Mutations in a nanobody designed against a DUF2294 family protein

The target is a DUF2294 family protein from Thermoleophilia: MQGADVPLEGPDLTEAISAAMIALYARVYDHDRTSAITYINEDVVVCILKDILTSEETRLVAEGLHGAVIDKRVAFQTETEDEFTAAIERLTQRRVVAFMSANQTSPGIASELFFLEPRDPAEPAVSALVDV

The starting nanobody, numbered sequentially along its chain, is: QVQLVETGGGLVQAGGSLRLSCATSGFDLDISLMGWYRQAPGKERELVASIIGGVAAIYADSVKGRFTISRDNAKNTISLEMNSLKPDDTAVYYCNIMDIIEPGGDNWGQGTQVTVSS

Structure prediction before any mutation:
Amino acid sequence: MQGADVPLEGPDLTEAISAAMIALYARVYDHDRTSAITYINEDVVVCILKDILTSEETRLVAEGLHGAVIDKRVAFQTETEDEFTAAIERLTQRRVVAFMSANQTSPGIASELFFLEPRDPAEPAVSALVDV
Amino acid sequence: QVQLVETGGGLVQAGGSLRLSCATSGFDLDISLMGWYRQAPGKERELVASIIGGVAAIYADSVKGRFTISRDNAKNTISLEMNSLKPDDTAVYYCNIMDIIEPGGDNWGQGTQVTVSS
Repeated sequence: MQGADVPLEGPDLTEAISAAMIALYARVYDHDRTSAITYINEDVVVCILKDILTSEETRLVAEGLHGAVIDKRVAFQTETEDEFTAAIERLTQRRVVAFMSANQTSPGIASELFFLEPRDPAEPAVSALVDV
Repeated sequence: QVQLVETGGGLVQAGGSLRLSCATSGFDLDISLMGWYRQAPGKERELVASIIGGVAAIYADSVKGRFTISRDNAKNTISLEMNSLKPDDTAVYYCNIMDIIEPGGDNWGQGTQVTVSS
């Protein structure tokens, strides 16, 4: 990360990733209740987003149309993959080699999972604590 | 070109308050990491607080509960509200902005001095 001369580490890094994912979601979904938490363990970044459904999506789920809601969320994640991975790479200063998403509608939860290129053991660690 | 102008520093007694502002241009603030950093004499520059897309992301442990970072979309400004100031908060405060998805230059202003007397 070149923007600050002070690289993010530990809880600062996981909080920044959570905020970035919320910001990227907010560009598409007008829904300000979404919260996020991020875990980093070695080469894996997991961001869990909660309260992801808009009022309209919640109504569609109640009407039994959860499949349409999931399809739209998958499309969003697919179309946004480059921005998700770019944000992770800029914040972690590591390359993303794989990206996966999952969605649940009852409750409204999503996960954004990133696999990072394995770290050279001689370099400083940037991983956050798993349990914070 | 990105422009960063810090204002609001000054001399204040311990326990007092200051509000720093950073006027910005040339960035999409919805997807930028915006932060306040500080540097005290003889110390390295440290992150104080940061915000992405209007969501406060980071506070240094030493300022949690006392400082608040915020963004004003209408004015393209990032602010740092500093309350319960301590002599240890004495430093030059800098604003910095980085787009989280597009490559871009790192810009620092000259900073604004905050001095907290005991």

All structures and binding outcomes described here are computed predictions, and none comes from an experiment.

Round 1 introduces D99P in the binder's CDR3, and we'd expect binding on par with the starting design, which remains the baseline. Both aspartate and proline form a backbone hydrogen bond to target R90. A contact made through the main chain plausibly explains why such different side chains are tolerated.

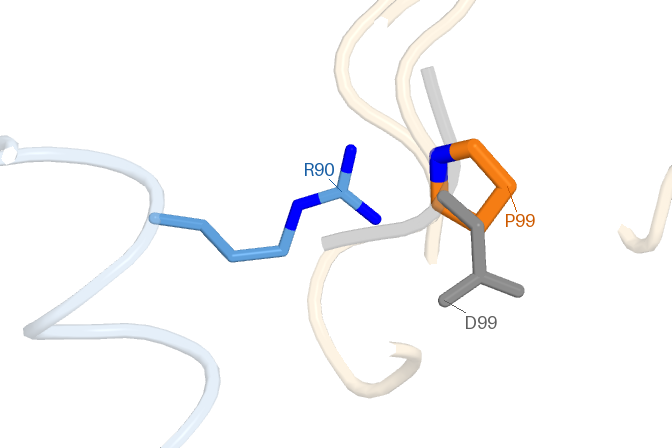
D99P beside target R90, with the old side chain in gray, the new one in orange and the target in blue. The close-ups each come from a single predicted structure, whose polar contacts are dashed; the discussion ignores those that don't recur across predictions.

Round 2 combines I52V in CDR2 with I101G and D106Q in CDR3, and the predicted outcome is a loss of binding. In the baseline, binder I52 rests on target A16, A19 and A20, I101 on target E83 and A86, and D106 on target Q2. The variant cannot be placed reliably and is set aside. Trimming two hydrophobic side chains may cost buried surface, but the three effects cannot be separated.

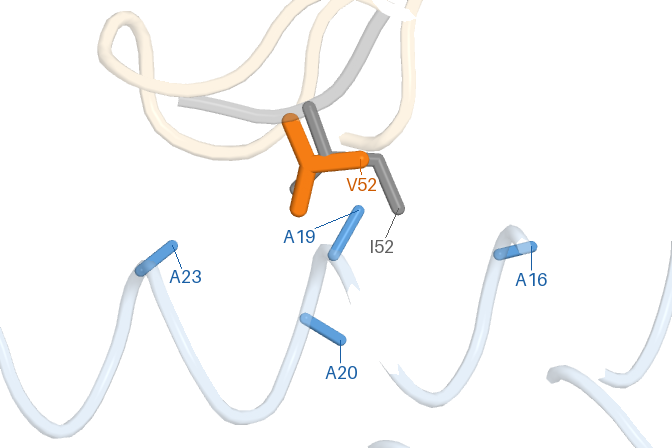
I52V with target A16, A19, A20 and A23.

Given E102K in CDR3, the round 3 variant is expected to surpass the baseline in binding, and it is carried forward. Position 102 keeps its backbone hydrogen bond to target R90. Elsewhere, binder V55 gains target I22, I58 trades target L8 for A16, and I100 loses target A87. These shifts do not clearly explain the benefit of reversing the charge.

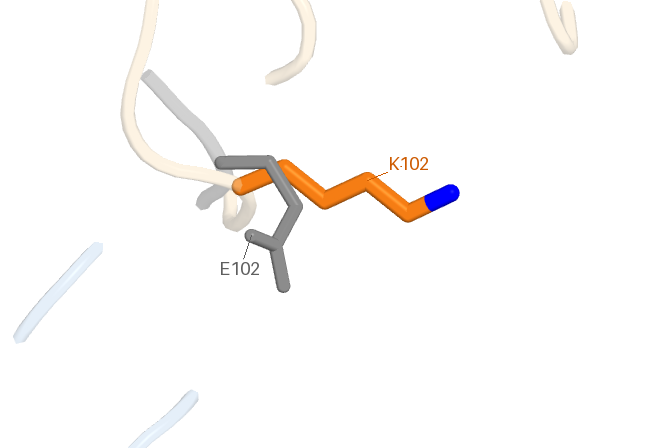
E102K, with no target residue near enough to be drawn.

For I100L in CDR3, tested in round 4, we'd expect stronger binding than the baseline's. The isoleucine touches target A20, whereas the leucine lies against target A87 and L91 and forms a main-chain hydrogen bond with the A87 backbone. Leucine branches farther from the backbone, which may let the loop settle against this helix. The mutation is kept.

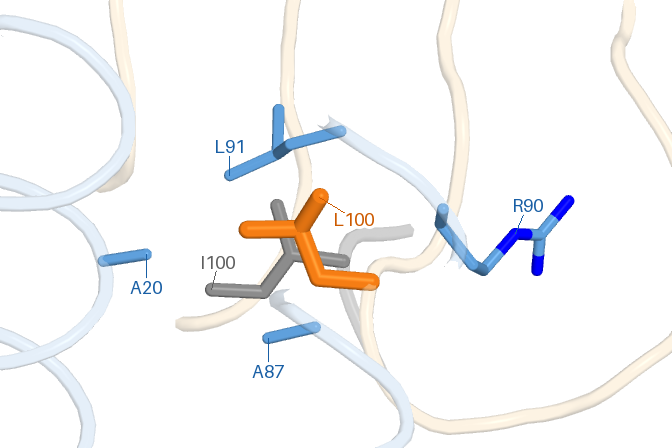
I100L with target A20, A87, R90 and L91.

Round 5 makes L33Y in CDR1, with no real change in predicted binding. The leucine only grazes target L8 and L91, while the tyrosine makes fuller contact with L8. Covering more of this loop residue apparently adds little, and the baseline retains L33.

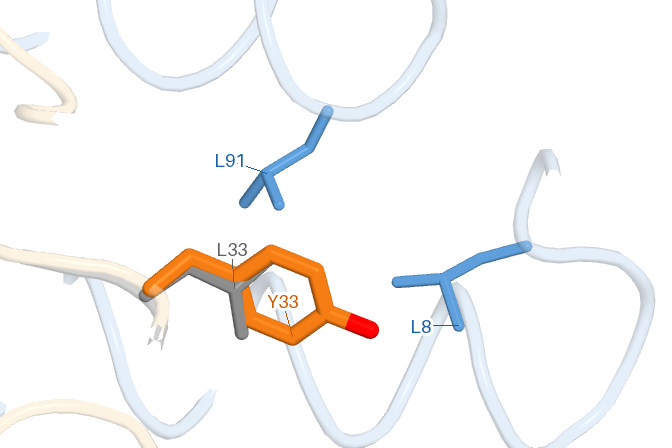
L33Y with target L8 and L91.

Given I52L and A56F in CDR2 and I101V in CDR3, the round 6 variant is expected to bind better than the baseline, and all three are adopted. Binder position 52 still covers target A16, A19 and A20, and position 101 still meets target E83. Where binder A56 reaches only target E15, F56 spreads across D12, E15, A16 and A19. An aromatic ring lying over the small alanines of this helix is a plausible source of the gain, although it is not tested alone.

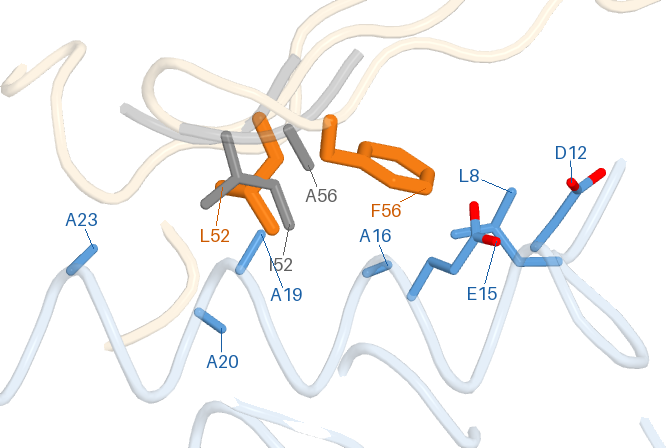
I52L and A56F with target L8, D12, E15, A16, A19, A20 and A23.

Round 7 brings D28Q in CDR1, L52F in CDR2, and M98L and V101Q in CDR3, and we'd expect far weaker binding. In the baseline, which stands, binder D28 has no stable contact, L52 covers the target's alanine patch, M98 leans on target R90 and V101 on target E83. No dependable arrangement emerges for the variant. Phenylalanine may be too bulky at 52, or glutamine too polar at 101, but no single mutation can be blamed.

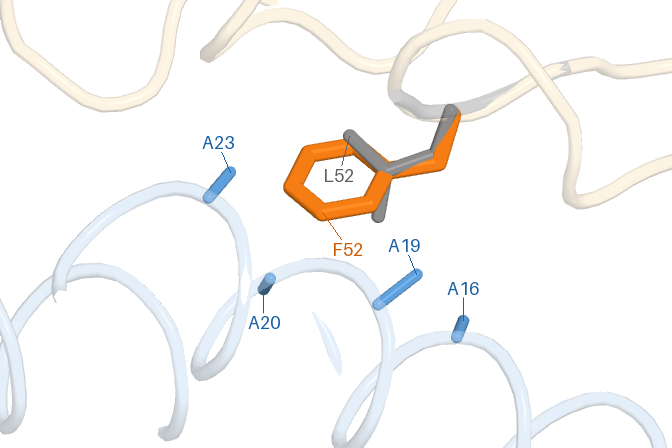
L52F laid onto the baseline's pose, with target A16, A19, A20 and A23.

Round 8 pairs I31L in CDR1 with I58K in CDR2, and the outcome is a predicted gain in binding. Binder I31 contacts only target L24, while L31 reaches A23, L24 and R27. Binder K58 preserves the contact with target D12 and adds a salt bridge to its carboxylate, although framework Y37 loses target V6. Broader hydrophobic contact and charge pairing could each contribute, and both mutations join the baseline.

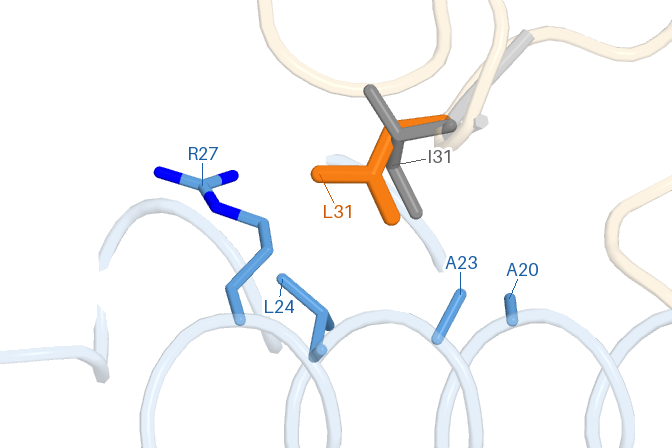
I31L with target A20, A23, L24 and R27.

With M34A in CDR1, V55T in CDR2, and N96H and M98L in CDR3, the round 9 variant is expected to outdo the baseline in binding, and all four are retained. Binder positions 34 and 96 have no lasting target contact before or after. Binder V55 sits against target A19, whereas T55 merely brushes A19 and I22, and binder L98 meets target R90 as the methionine does. Elsewhere, binder L33 now engages target L8 and framework R45 reaches target M1. A subtle reseating of the binder is possible, but the contacts single out no cause.

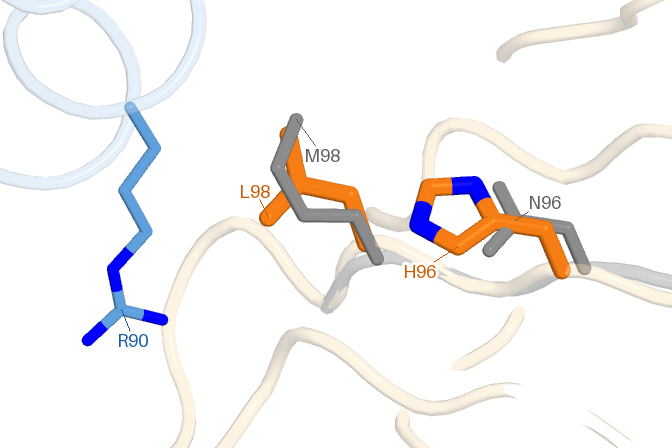
M98L and N96H with target R90.

For round 10, which combines L31I, T55I, F56L and L100I across the three CDRs, we'd expect much weaker binding than the baseline's. The variant has no well-defined placement and is dropped. It alters the light contact at 55, removes the ring lying on target D12, E15 and A16, and reverts the leucines facing target A23, L24 and R27 and target A87 and L91. Round 4 suggests that L100I accounts for some of the loss.

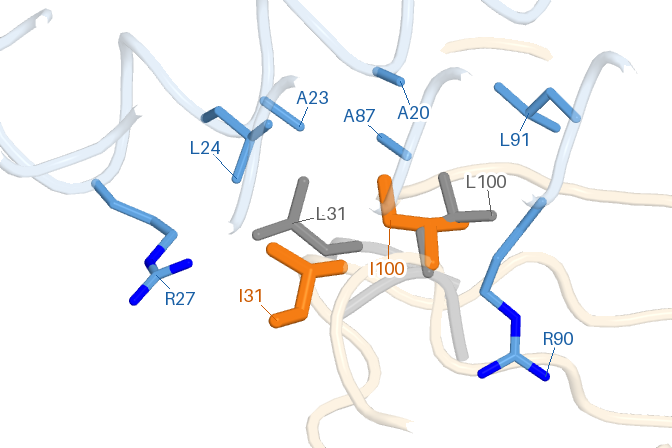
L100I and L31I with target A20, A23, L24, R27, A87, R90 and L91.

Round 11 introduces L98W and V101D in CDR3, and the computed outcome is a large loss of binding, so neither is kept. In the baseline, binder L98 lies along target R90 and V101 against target E83, while the variant's contacts are uncertain. Tryptophan may crowd the helix, and aspartate may be repelled by the nearby glutamate.

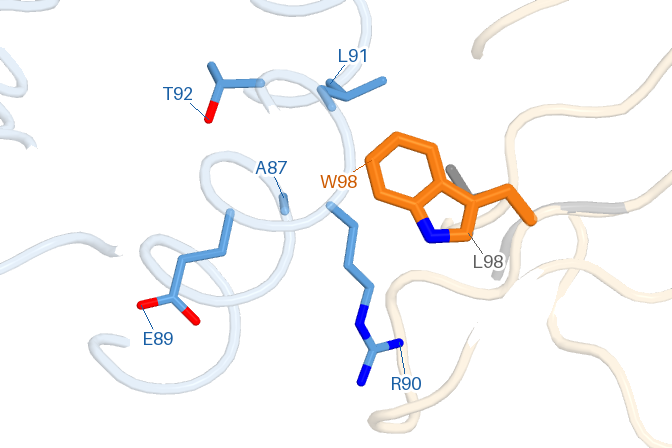
L98W laid onto the baseline's pose, with target A87, E89, R90, L91 and T92.

Given L100N in CDR3, the round 12 variant is expected to fall far short of the baseline in binding. Binder L100 nestles against target A87 and L91 while its backbone hydrogen-bonds to A87 and R90. With asparagine, no convincing complex is found. The two residues are similar in shape, so the likely penalty is a polar amide in a hydrophobic site. Leucine stays.

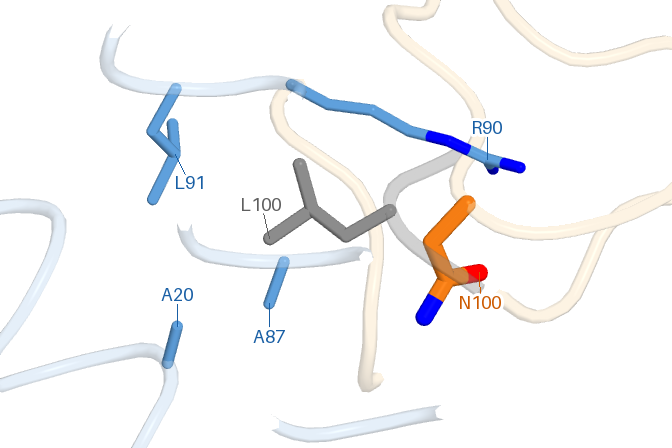
L100N laid onto the baseline's pose, with target A20, A87, R90 and L91.

Round 13 makes L31I, L52I, F56A and L100I, for which we'd expect binding far below the baseline's. These reversions affect both target helices and include binder L52, which now spans target A16, A19, A20 and L91. The variant cannot be positioned with confidence and is discarded. Losing the ring while replacing three leucines with beta-branched residues probably spoils the fit, though each mutation's share is unknown.

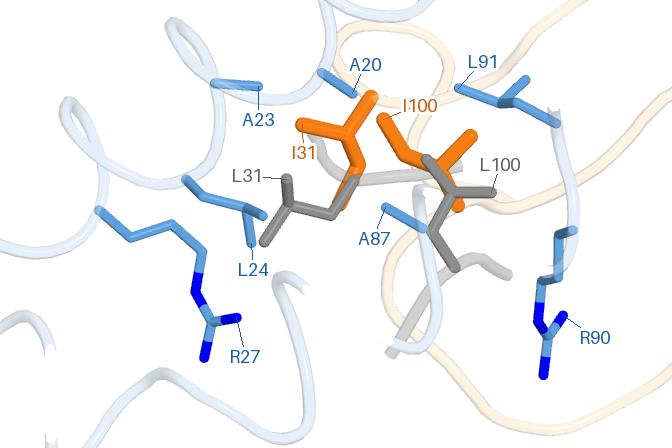
L100I and L31I near target A20, A23, L24, R27, A87, R90 and L91.

In round 14, the outcome of L33I in CDR1 is a large drop in predicted binding, and the baseline is unchanged. The leucine contacts target L8, whereas the isoleucine contacts target L91 instead. Since tyrosine is tolerated here in an earlier baseline, beta-branching seems a likelier problem than size, although the swapped contact hardly explains so large an effect.

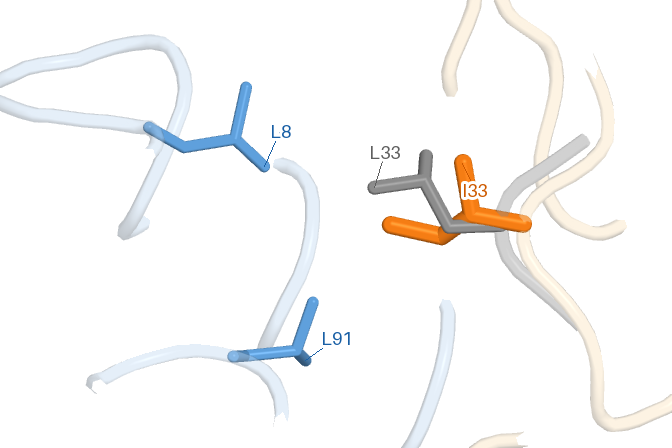
L33I with target L8 and L91.

Given L100I alone, the round 15 variant is expected to fall short of the baseline in binding and is not adopted. Binder I100 keeps the contact and backbone hydrogen bond with target A87, but trades target L91 for A20 and loses the hydrogen bond to R90. Binder Y37 regains target V6, while the salt bridge from binder D28 to target R27 disappears, as do the contacts of L33 with target L8 and R45 with target M1. This agrees with round 4 and suggests that side-chain shape at 100 influences how the whole binder sits.

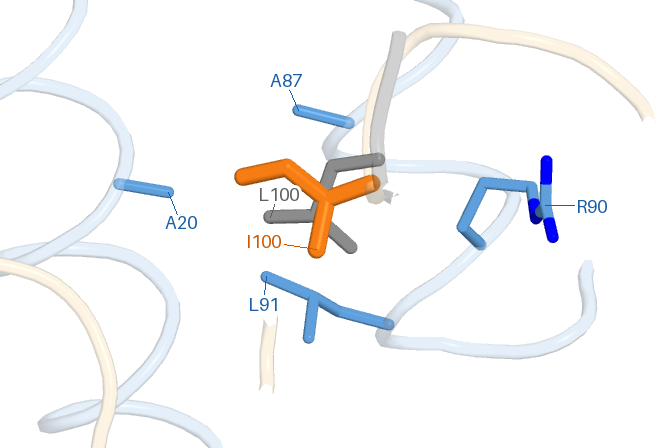
L100I with target A20, A87, R90 and L91.

The best design is that of round 9, carrying I31L, M34A, I52L, V55T, A56F, I58K, N96H, M98L, I100L, I101V and E102K. Its interface is modelled with confidence, and it is predicted to bind far better than the starting design. Its sequence is: QVQLVETGGGLVQAGGSLRLSCATSGFDLDLSLAGWYRQAPGKERELVASILGGTFAKYADSVKGRFTISRDNAKNTISLEMNSLKPDDTAVYYCHILDLVKPGGDNWGQGTQVTVSS

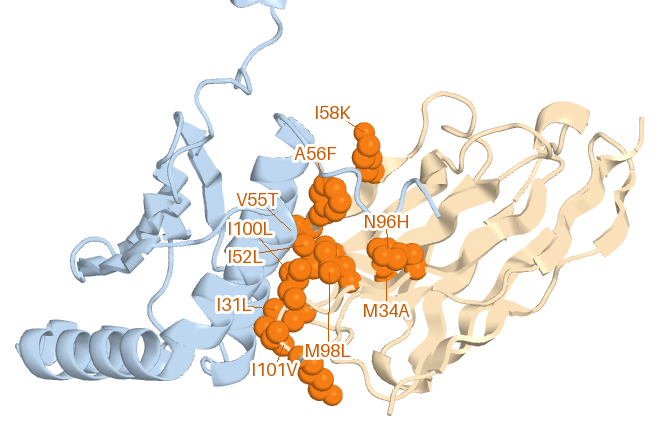
The final complex, with the target in pale blue, the binder in pale orange and side chains that differ from the start as orange spheres.

The predictions favor a binder that covers the target's two helices with well-fitted hydrophobic side chains. The clearest preference is for leucine at binder position 100, against target A87 and L91, and leucine at 33, against target L8, is also strongly preferred to isoleucine. Combined mutations support leucine at 31 over target A23, L24 and R27, leucine at 52 over the alanine patch, phenylalanine at 56 along target D12, E15 and A16, and modest nonpolar residues at 98 and 101. Around this core, binder D28 and K58 pair with target R27 and D12, and the CDR3 backbone holds target R90 through positions 99, 100 and 102, with lysine favored over glutamate at 102. The predictions argue against isoleucine at 33 or 100 and asparagine at 100 and, less certainly, against large aromatics at 52 or 98 and glycine, glutamine or aspartate at 101.